A binder for this DUF4913 domain-containing protein from Micrococcales has to settle against a chemically mixed surface, where helices display nonpolar side chains among acidic and basic ones. Covering nonpolar groups is generally favorable, but stripping water from the charges beside them has a cost.

The target sequence is: MTGRGGMLPDEFAPGPVNWNELGPGQAAEQWCTLDAWVTWLRRAYGISTLEIPPFWHRHDELVWELSALHQHWLACYGDGASLSAPLQWHRDFREARQRLREWVSACGTAATSDRPTLVPTWPGDQNDGVDAGPDRILTDRDEDFRATVNADVAYRDAVLAATVTTLDEDGA

The starting design, a 65-residue minibinder, is: MKKYEALIFADAAEEITLNAFDVLKKILGNRGLDSPEIKQEIKQGRDEAAAFFKELKEAIEKSDN

Predicted starting complex, target first:
């Protein structure tokens, strides 16, 4: 960016979040940013647990939907947005709420309990033996959120560490 | 910022930092560059980092935010 009046970088504008591409530190940031926004959103609009349940963070379909809605919101209320952008966001928000109800109904997560996700297998998939486990009664949402984020960060850190170790072994 | 969010950032920083020491130890060991003195230096650095994060998280836990 060049200019006589100063240099204001445009790279701070919101953009899509691809959760598959986040490093461990980036993931911690995105989790916390999204959680703060979802907490505000559900209170501001009085959203029921049938649309945004307390354990939304345990379900990828909810996480990806809410993340996209959040980035759209940032763009529609950000610097340079048109006067009509907030109206467009509210139209899209209405549709997102309908999808959220469908996702929540399908995955079985509720106000005080959570059904772990079972990943369907296709023919030829490796059997890793991972059992999703029984439905859980959950009593402390914030503790569960912290544990979920810690596990995700640790996973991403382990993947990064394995990549570095593999590159070193190849270069020896 | 809520207390549990601050703890998440501290947990993430701790994980990344301590794992970097573990990766370094593994790489040096694979290359035969892990004399007892080098192993001790890495361990001492890792122990100091762990102590820092323990104190940081305790301070966050005690905050009135």
């Amino acid at each position: 960016m060049t200019g006589r009046g100063g240099m204001l970088p445009d790279e701070f504008a919101p953009g899509p979040v691809n959760w598959n591409e986040l490093g461990p530190g980036q993931a911690a940031e995105q989790w916390c940013t999204l959680d703060a926004w979802v907490t505000w959103l559900r209170r501001a609009y009085g959203i029921s647990t049938l649309e945004i349940p307390p354990f939304w963070h345990r379900h990828d379909e909810l996480v990806w939907e809410l993340s996209a809605l959040h980035q759209h919101w940032l763009a529609c209320y950000g610097d340079g947005a048109s006067l009509s952008a907030p109206l467009q966001w509210h139209r899209d928000f209405r549709e997102a709420r309908q999808r959220l109800r469908e996702w929540v109904s399908a995955c079985g997560t509720a106000a005080t309990s959570d059904r772990p996700t079972l990943v369907p297998t296709w023919p030829g998939d490796q059997n890793d033996g991972v059992d999703a486990g029984p439905d859980r009664i959950l009593t402390d949402r914030d503790e569960d959120f912290r544990a979920t984020v810690n596990a995700d960060v640790a996973y991403r850190d382990a993947v990064l560490a394995a990549t570095v170790t593999t590159l070193d072994e190849d270069g020896a | 910022m809520k207390k549990y969010e601050a703890l998440i950032f501290a947990d993430a920083a701790e994980e990344i930092t301590l794992n970097a020491f573990d990766v370094l130890k593994k790489i040096l060991g694979n290359r035969g560059l892990d004399s007892p003195e080098i192993k001790q230096e890495i361990k001492q650095g890792r122990d100091e980092a762990a102590a820092f994060f323990k104190e940081l998280k305790e301070a966050i836990e005690k905050s009135d935010n």

All structures and binding outcomes here are computed rather than measured. Each round is compared with the reference, the best design up to that point. At first this is the starting design, which cannot be placed on the target with confidence.

## Round 1: position 4

Introducing p.Tyr4Lys is predicted to lower binding to the target. A flexible cation replaces an aromatic ring early in the binder's first helix, but neither design has a reliable pose, so contacts cannot explain the result.

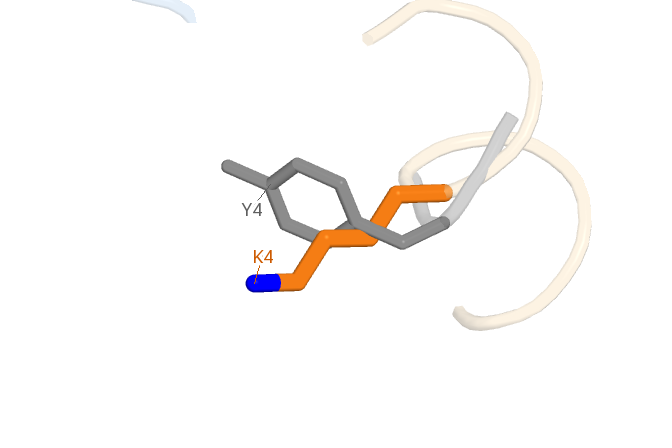
The p.Tyr4Lys change, with the old binder laid onto the new pose, the old side chain gray and the new one orange; target residues, blue in other close-ups, are too distant to draw. Throughout, dashed lines are the polar contacts of just the one model drawn; the discussion ignores those that don't recur across predictions.

## Round 2: positions 4 and 8

For the p.Tyr4Asn+p.Ile8Glu variant, we'd expect weaker binding than the reference's. Both changes make helix 1 more polar. The binder's placement remains uncertain, and their effects cannot be separated.

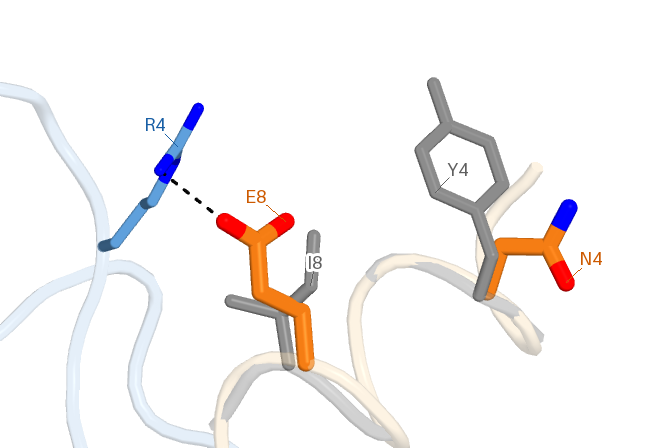
The p.Tyr4Asn+p.Ile8Glu changes with target Arg4, the old binder laid onto the new pose.

## Round 3: positions 9 and 15

The p.Phe9Leu+p.Glu15Leu form of the binder is predicted to grip the target more tightly. We now have a credible pose, with binder Leu9 against target Ala28 and Cys32, and binder Leu15 against target Ala154. Leucine favors helices and plausibly suits these small nonpolar partners, though neither change can take the credit alone. Both carry forward.

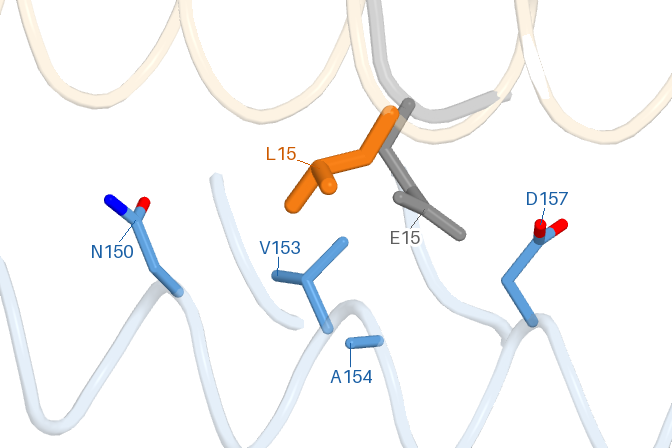
The p.Glu15Leu change among target Asn150, Val153, Ala154 and Asp157.

## Round 4: position 11

According to the structural model, p.Asp11His decreases binding. Binder Asp11 forms a salt bridge with target Arg146 and a hydrogen bond to target Asn150. Histidine still touches the asparagine but makes neither bond, which probably explains the loss. Elsewhere, binder Val23 picks up target Val164, while binder Ala12 loses target Val153.

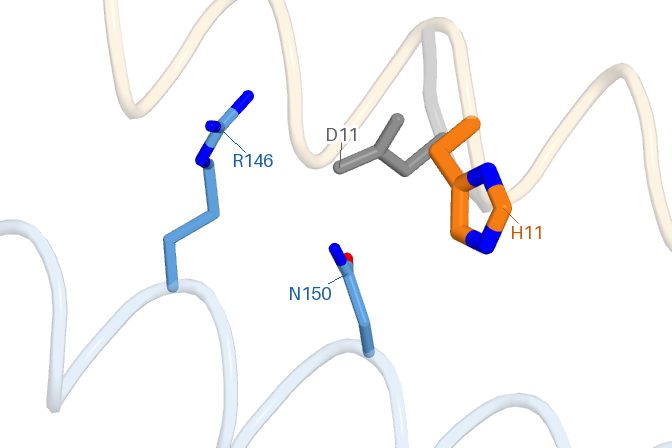
The p.Asp11His change beside target Arg146 and Asn150.

## Round 5: position 12

Introducing p.Ala12Leu is expected to lower binding sharply. In the reference, the methyl group of binder Ala12 rests on target Val153. With leucine there is no dependable pose, suggesting that the helix lies too close to the target here to admit a larger side chain.

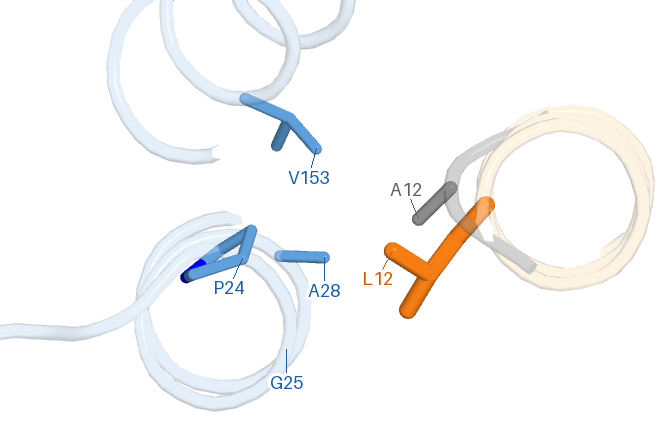
The p.Ala12Leu change with target Pro24, Gly25, Ala28 and Val153.

## Round 6: position 26

For p.Lys26Leu, we'd expect binding to be weaker than the reference's. Late in helix 1, lysine and leucine both lie against target Thr165. The change removes a positive charge, but the unchanged contact offers no explanation.

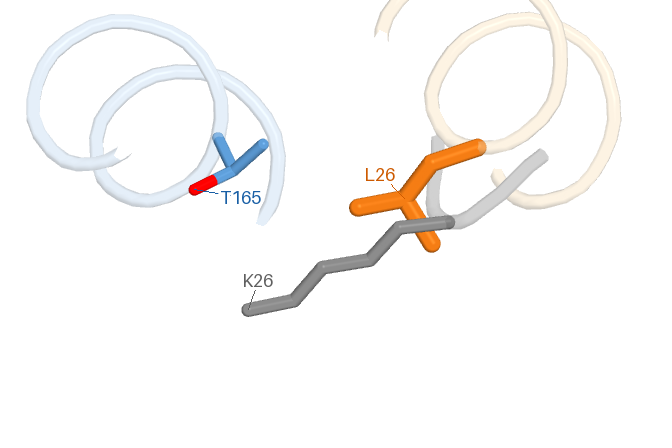
The p.Lys26Leu change next to target Thr165.

## Round 7: position 8

The p.Ile8Met form is modelled as gripping the target less tightly. Binder Ile8 nestles among target Cys32, Phe145, Arg146 and Val149, bridging two helical stretches, whereas the variant cannot be placed reliably. Methionine is also nonpolar, so the branched, less flexible shape of isoleucine may be what matters.

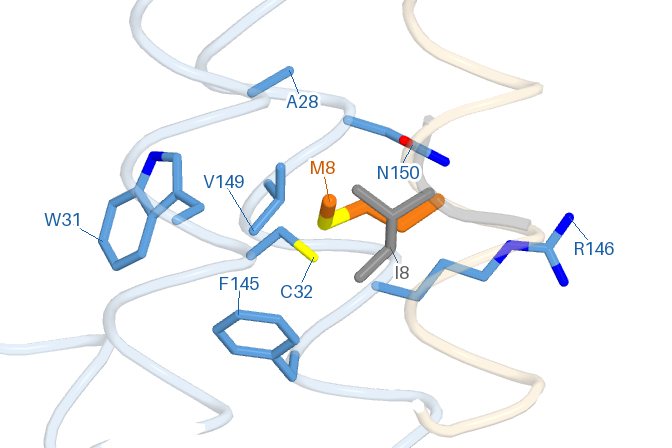
The p.Ile8Met change amid target residues including Cys32, Phe145, Arg146 and Val149.

## Round 8: positions 2 and 27

In the structural model, p.Lys2Met+p.Ile27Phe decreases binding. Binder Lys2 sits in a loop near the like charge of target Arg43, and binder Ile27 leans on target Asp168. Any relief of repulsion may be outweighed by the bulkier ring, but the variant's pose is uncertain and neither change is tested alone.

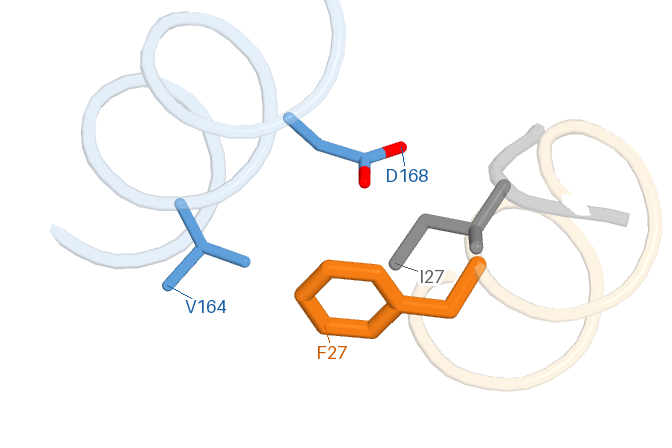
The p.Ile27Phe change near target Val164 and Asp168.

## Round 9: position 4

Introducing p.Tyr4Lys into the present reference is predicted to raise binding. The tyrosine hydrogen-bonds to target Asp35 and Arg141 and lies against target Asp142 and Phe145. Lysine instead forms salt bridges with both aspartates, apparently enough to offset the nearby arginine's positive charge and the lost aromatic contact.

This same change ranks worse in round 1. Its charge pairs probably pay off only once the helix is seated, as it is with the two leucines in place. Binder Lys4 joins the reference.

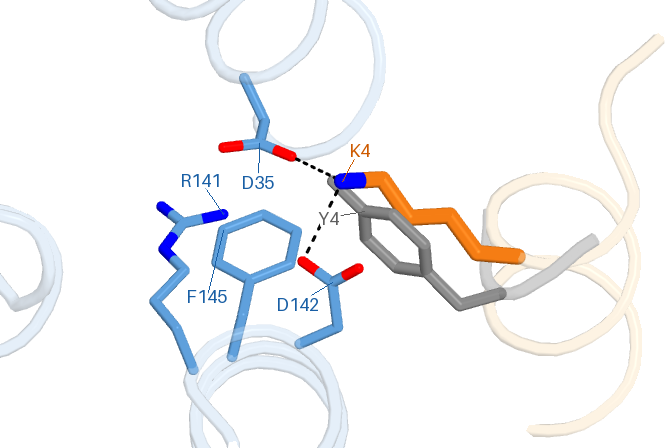
The p.Tyr4Lys change with target Asp35, Arg141, Asp142 and Phe145.

## Round 10: position 12

For the p.Ala12Tyr variant, we'd expect much weaker binding than the reference's. Alanine's fit against target Val153 gives way to an ill-defined complex. As with leucine, crowding is the likely cause.

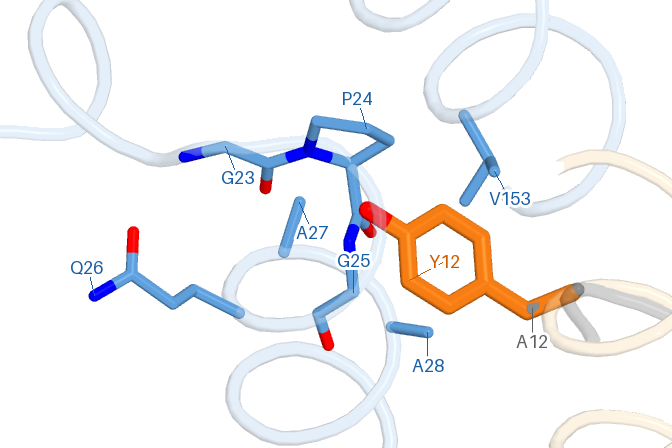
The p.Ala12Tyr variant laid onto the reference pose, near target Pro24, Gly25, Ala28 and Val153.

## Round 11: positions 5 and 16

The p.Glu5Asp+p.Ile16Glu form is predicted to hold the target far less tightly. In the reference, binder Glu5 touches target Cys32, and binder Ile16 covers target Pro24 and Val153; the variant has no trustworthy pose. A carboxylate on that nonpolar patch could be costly, but aspartate's shorter reach and poorer helix propensity may also contribute.

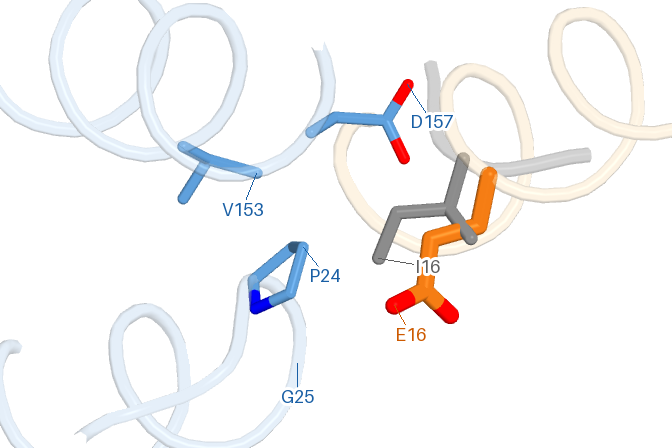
The p.Ile16Glu change with target Pro24, Gly25, Val153 and Asp157.

## Round 12: positions 7 and 8

According to the model, p.Leu7Asp+p.Ile8Tyr greatly decreases binding. Binder Leu7 lies along target Arg146, which also borders the niche for binder Ile8. Aspartate could in principle pair with that arginine, yet no convincing pose emerges. Tyrosine may overfill the niche, although losing the leucine could matter too.

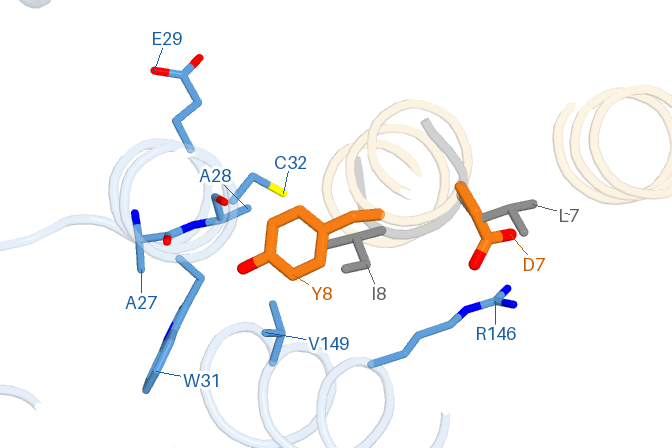
The p.Leu7Asp+p.Ile8Tyr variant laid onto the reference pose, near target Trp31, Cys32, Arg146 and Val149.

## Round 13: position 12

Introducing p.Ala12Glu is predicted to lower binding steeply. It puts a longer, charged side chain where alanine meets target Val153, and the pose again becomes unreliable. Aliphatic, aromatic and acidic replacements all fare badly, pointing to size as the shared problem.

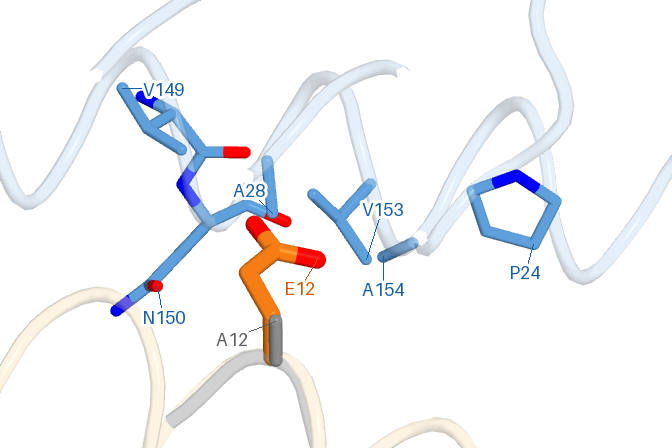
The p.Ala12Glu variant laid onto the reference pose, near target Pro24, Ala28, Val149 and Val153.

## Round 14: position 23

For p.Val23Phe, we'd expect binding to be far weaker than the reference's. Binder Val23 meets target Ala161, and with phenylalanine the binder has no well-defined placement. A valine facing an alanine suggests closely spaced helices with little room for a ring.

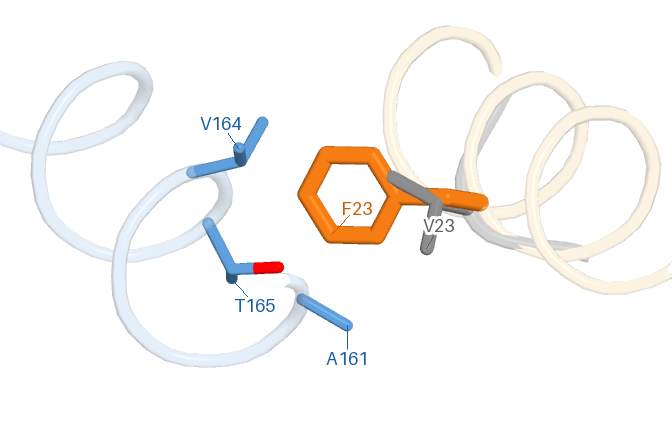
The p.Val23Phe variant laid onto the reference pose, with target Ala161, Val164 and Thr165.

## Round 15: position 16

The p.Ile16Gln form is computed to grip the target much less tightly. Isoleucine spans target Pro24 and Val153, while glutamine keeps only the proline. A polar amide seems a poor cover for this patch, which suggests that glutamate here contributes to the loss in round 11.

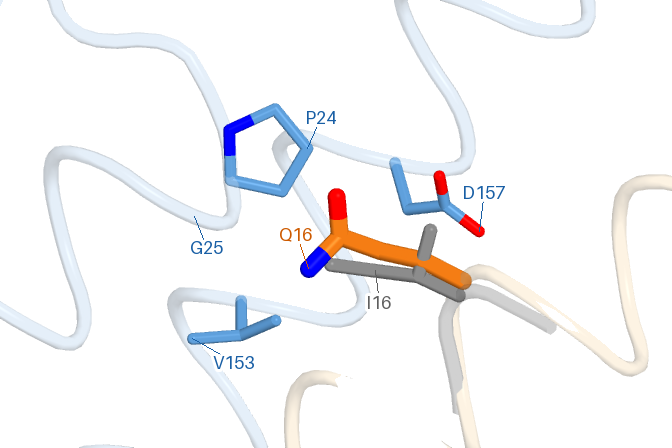
The p.Ile16Gln change beside target Pro24, Gly25, Val153 and Asp157.

## Round 16: position 5

According to the structural model, p.Glu5His greatly increases binding. Glutamate contacts only target Cys32. Histidine keeps that contact, adds target Asp35 and Ala36, and hydrogen-bonds to the aspartate. The gain plausibly comes from replacing an acid near another acid with a ring that can both pack and donate a hydrogen bond. Farther along, binder Leu15 now also reaches target Asp157. This variant becomes the reference.

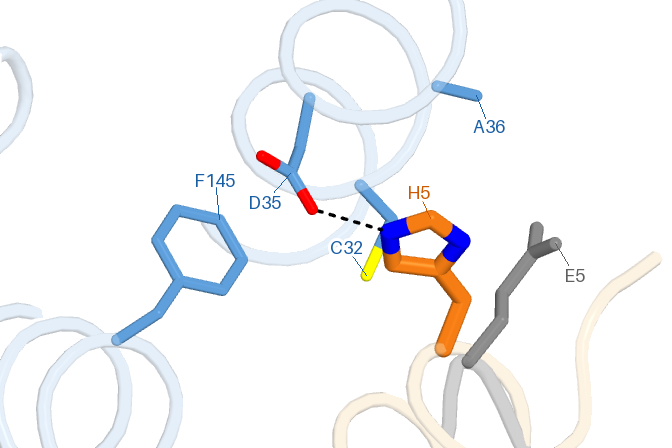
The p.Glu5His change with target Cys32, Asp35, Ala36 and Phe145.

## Round 17: position 16

Introducing p.Ile16Leu is expected to lower binding. In the current reference, isoleucine touches only target Pro24, and leucine adds target Asp157. However, binder Ala12 loses its packing against target Val153, as does binder Asn19 against target Asp157. Moving the side chain's branch point may disturb how the neighboring turns sit.

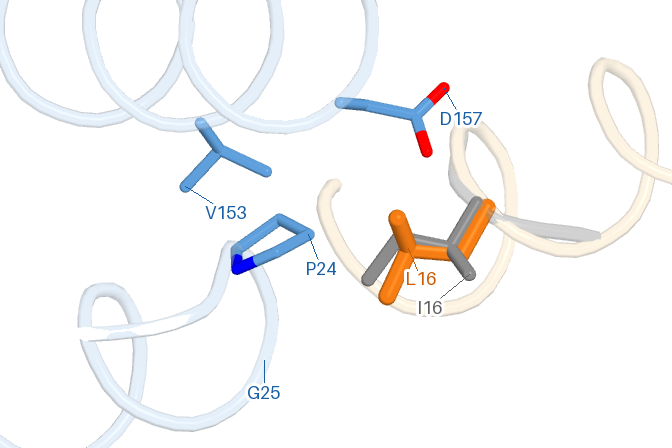
The p.Ile16Leu change among target Pro24, Gly25, Val153 and Asp157.

## Round 18: positions 9 and 19

For the p.Leu9Tyr+p.Asn19Lys variant, we'd expect much weaker binding than the reference's. Binder Leu9 contacts target Ala28, Glu29 and Cys32, and tyrosine gives up the alanine. Binder Lys19 touches target Asp157 and Ala161, but loses asparagine's hydrogen bond to the aspartate without forming a salt bridge. Binder Ala12 also parts from target Val153. Either larger side chain could be unseating the helix.

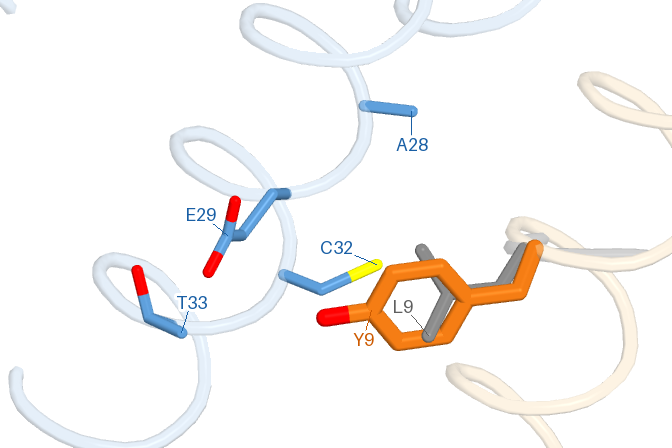
The p.Leu9Tyr change with target Ala28, Glu29, Cys32 and Thr33.

## What the target asks of a binder

The best design overall is that of round 16, p.Tyr4Lys+p.Glu5His+p.Phe9Leu+p.Glu15Leu. It has a confidently modelled interface and is predicted to bind far better than the start.

Its sequence is: MKKKHALILADAAELITLNAFDVLKKILGNRGLDSPEIKQEIKQGRDEAAAFFKELKEAIEKSDN

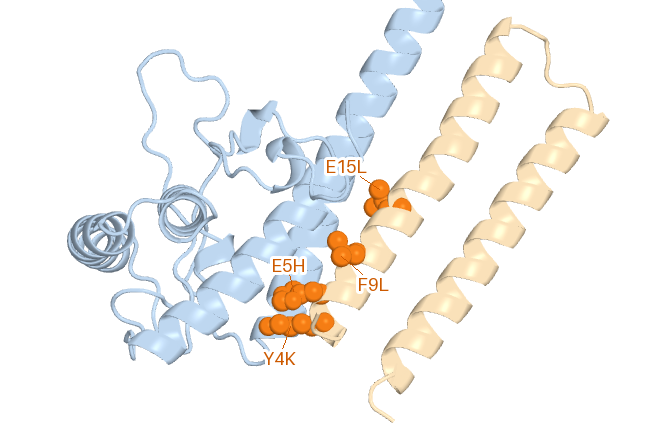
The whole final complex, with the target pale blue, the binder pale orange and side chains that differ from the start as orange spheres.

The predictions favor an interface carried by the binder's first helix, with a closely fitted nonpolar center. On the binder, that means isoleucine at 8 and 16, alanine at 12 and valine at 23, along with leucines at 9 and 15, whose benefit is seen only as a pair.

Around this center, they favor polar groups with specific partners: binder Lys4 for target Asp35 and Asp142 once the helix is seated, binder His5 for target Asp35, and binder Asp11 for target Arg146 and Asn150. Binder Asn19 and Arg31 pair with target Asp157 and Asp168 respectively, though neither is tested alone. Lysine outranks leucine at binder position 26 for reasons that remain unclear.

Above all, the predictions disfavor added bulk at binder positions 12 and 23 and polarity at 16. Even conservative replacements of the two central isoleucines lower predicted binding, so this surface appears to select for side-chain shape as well as hydrophobicity.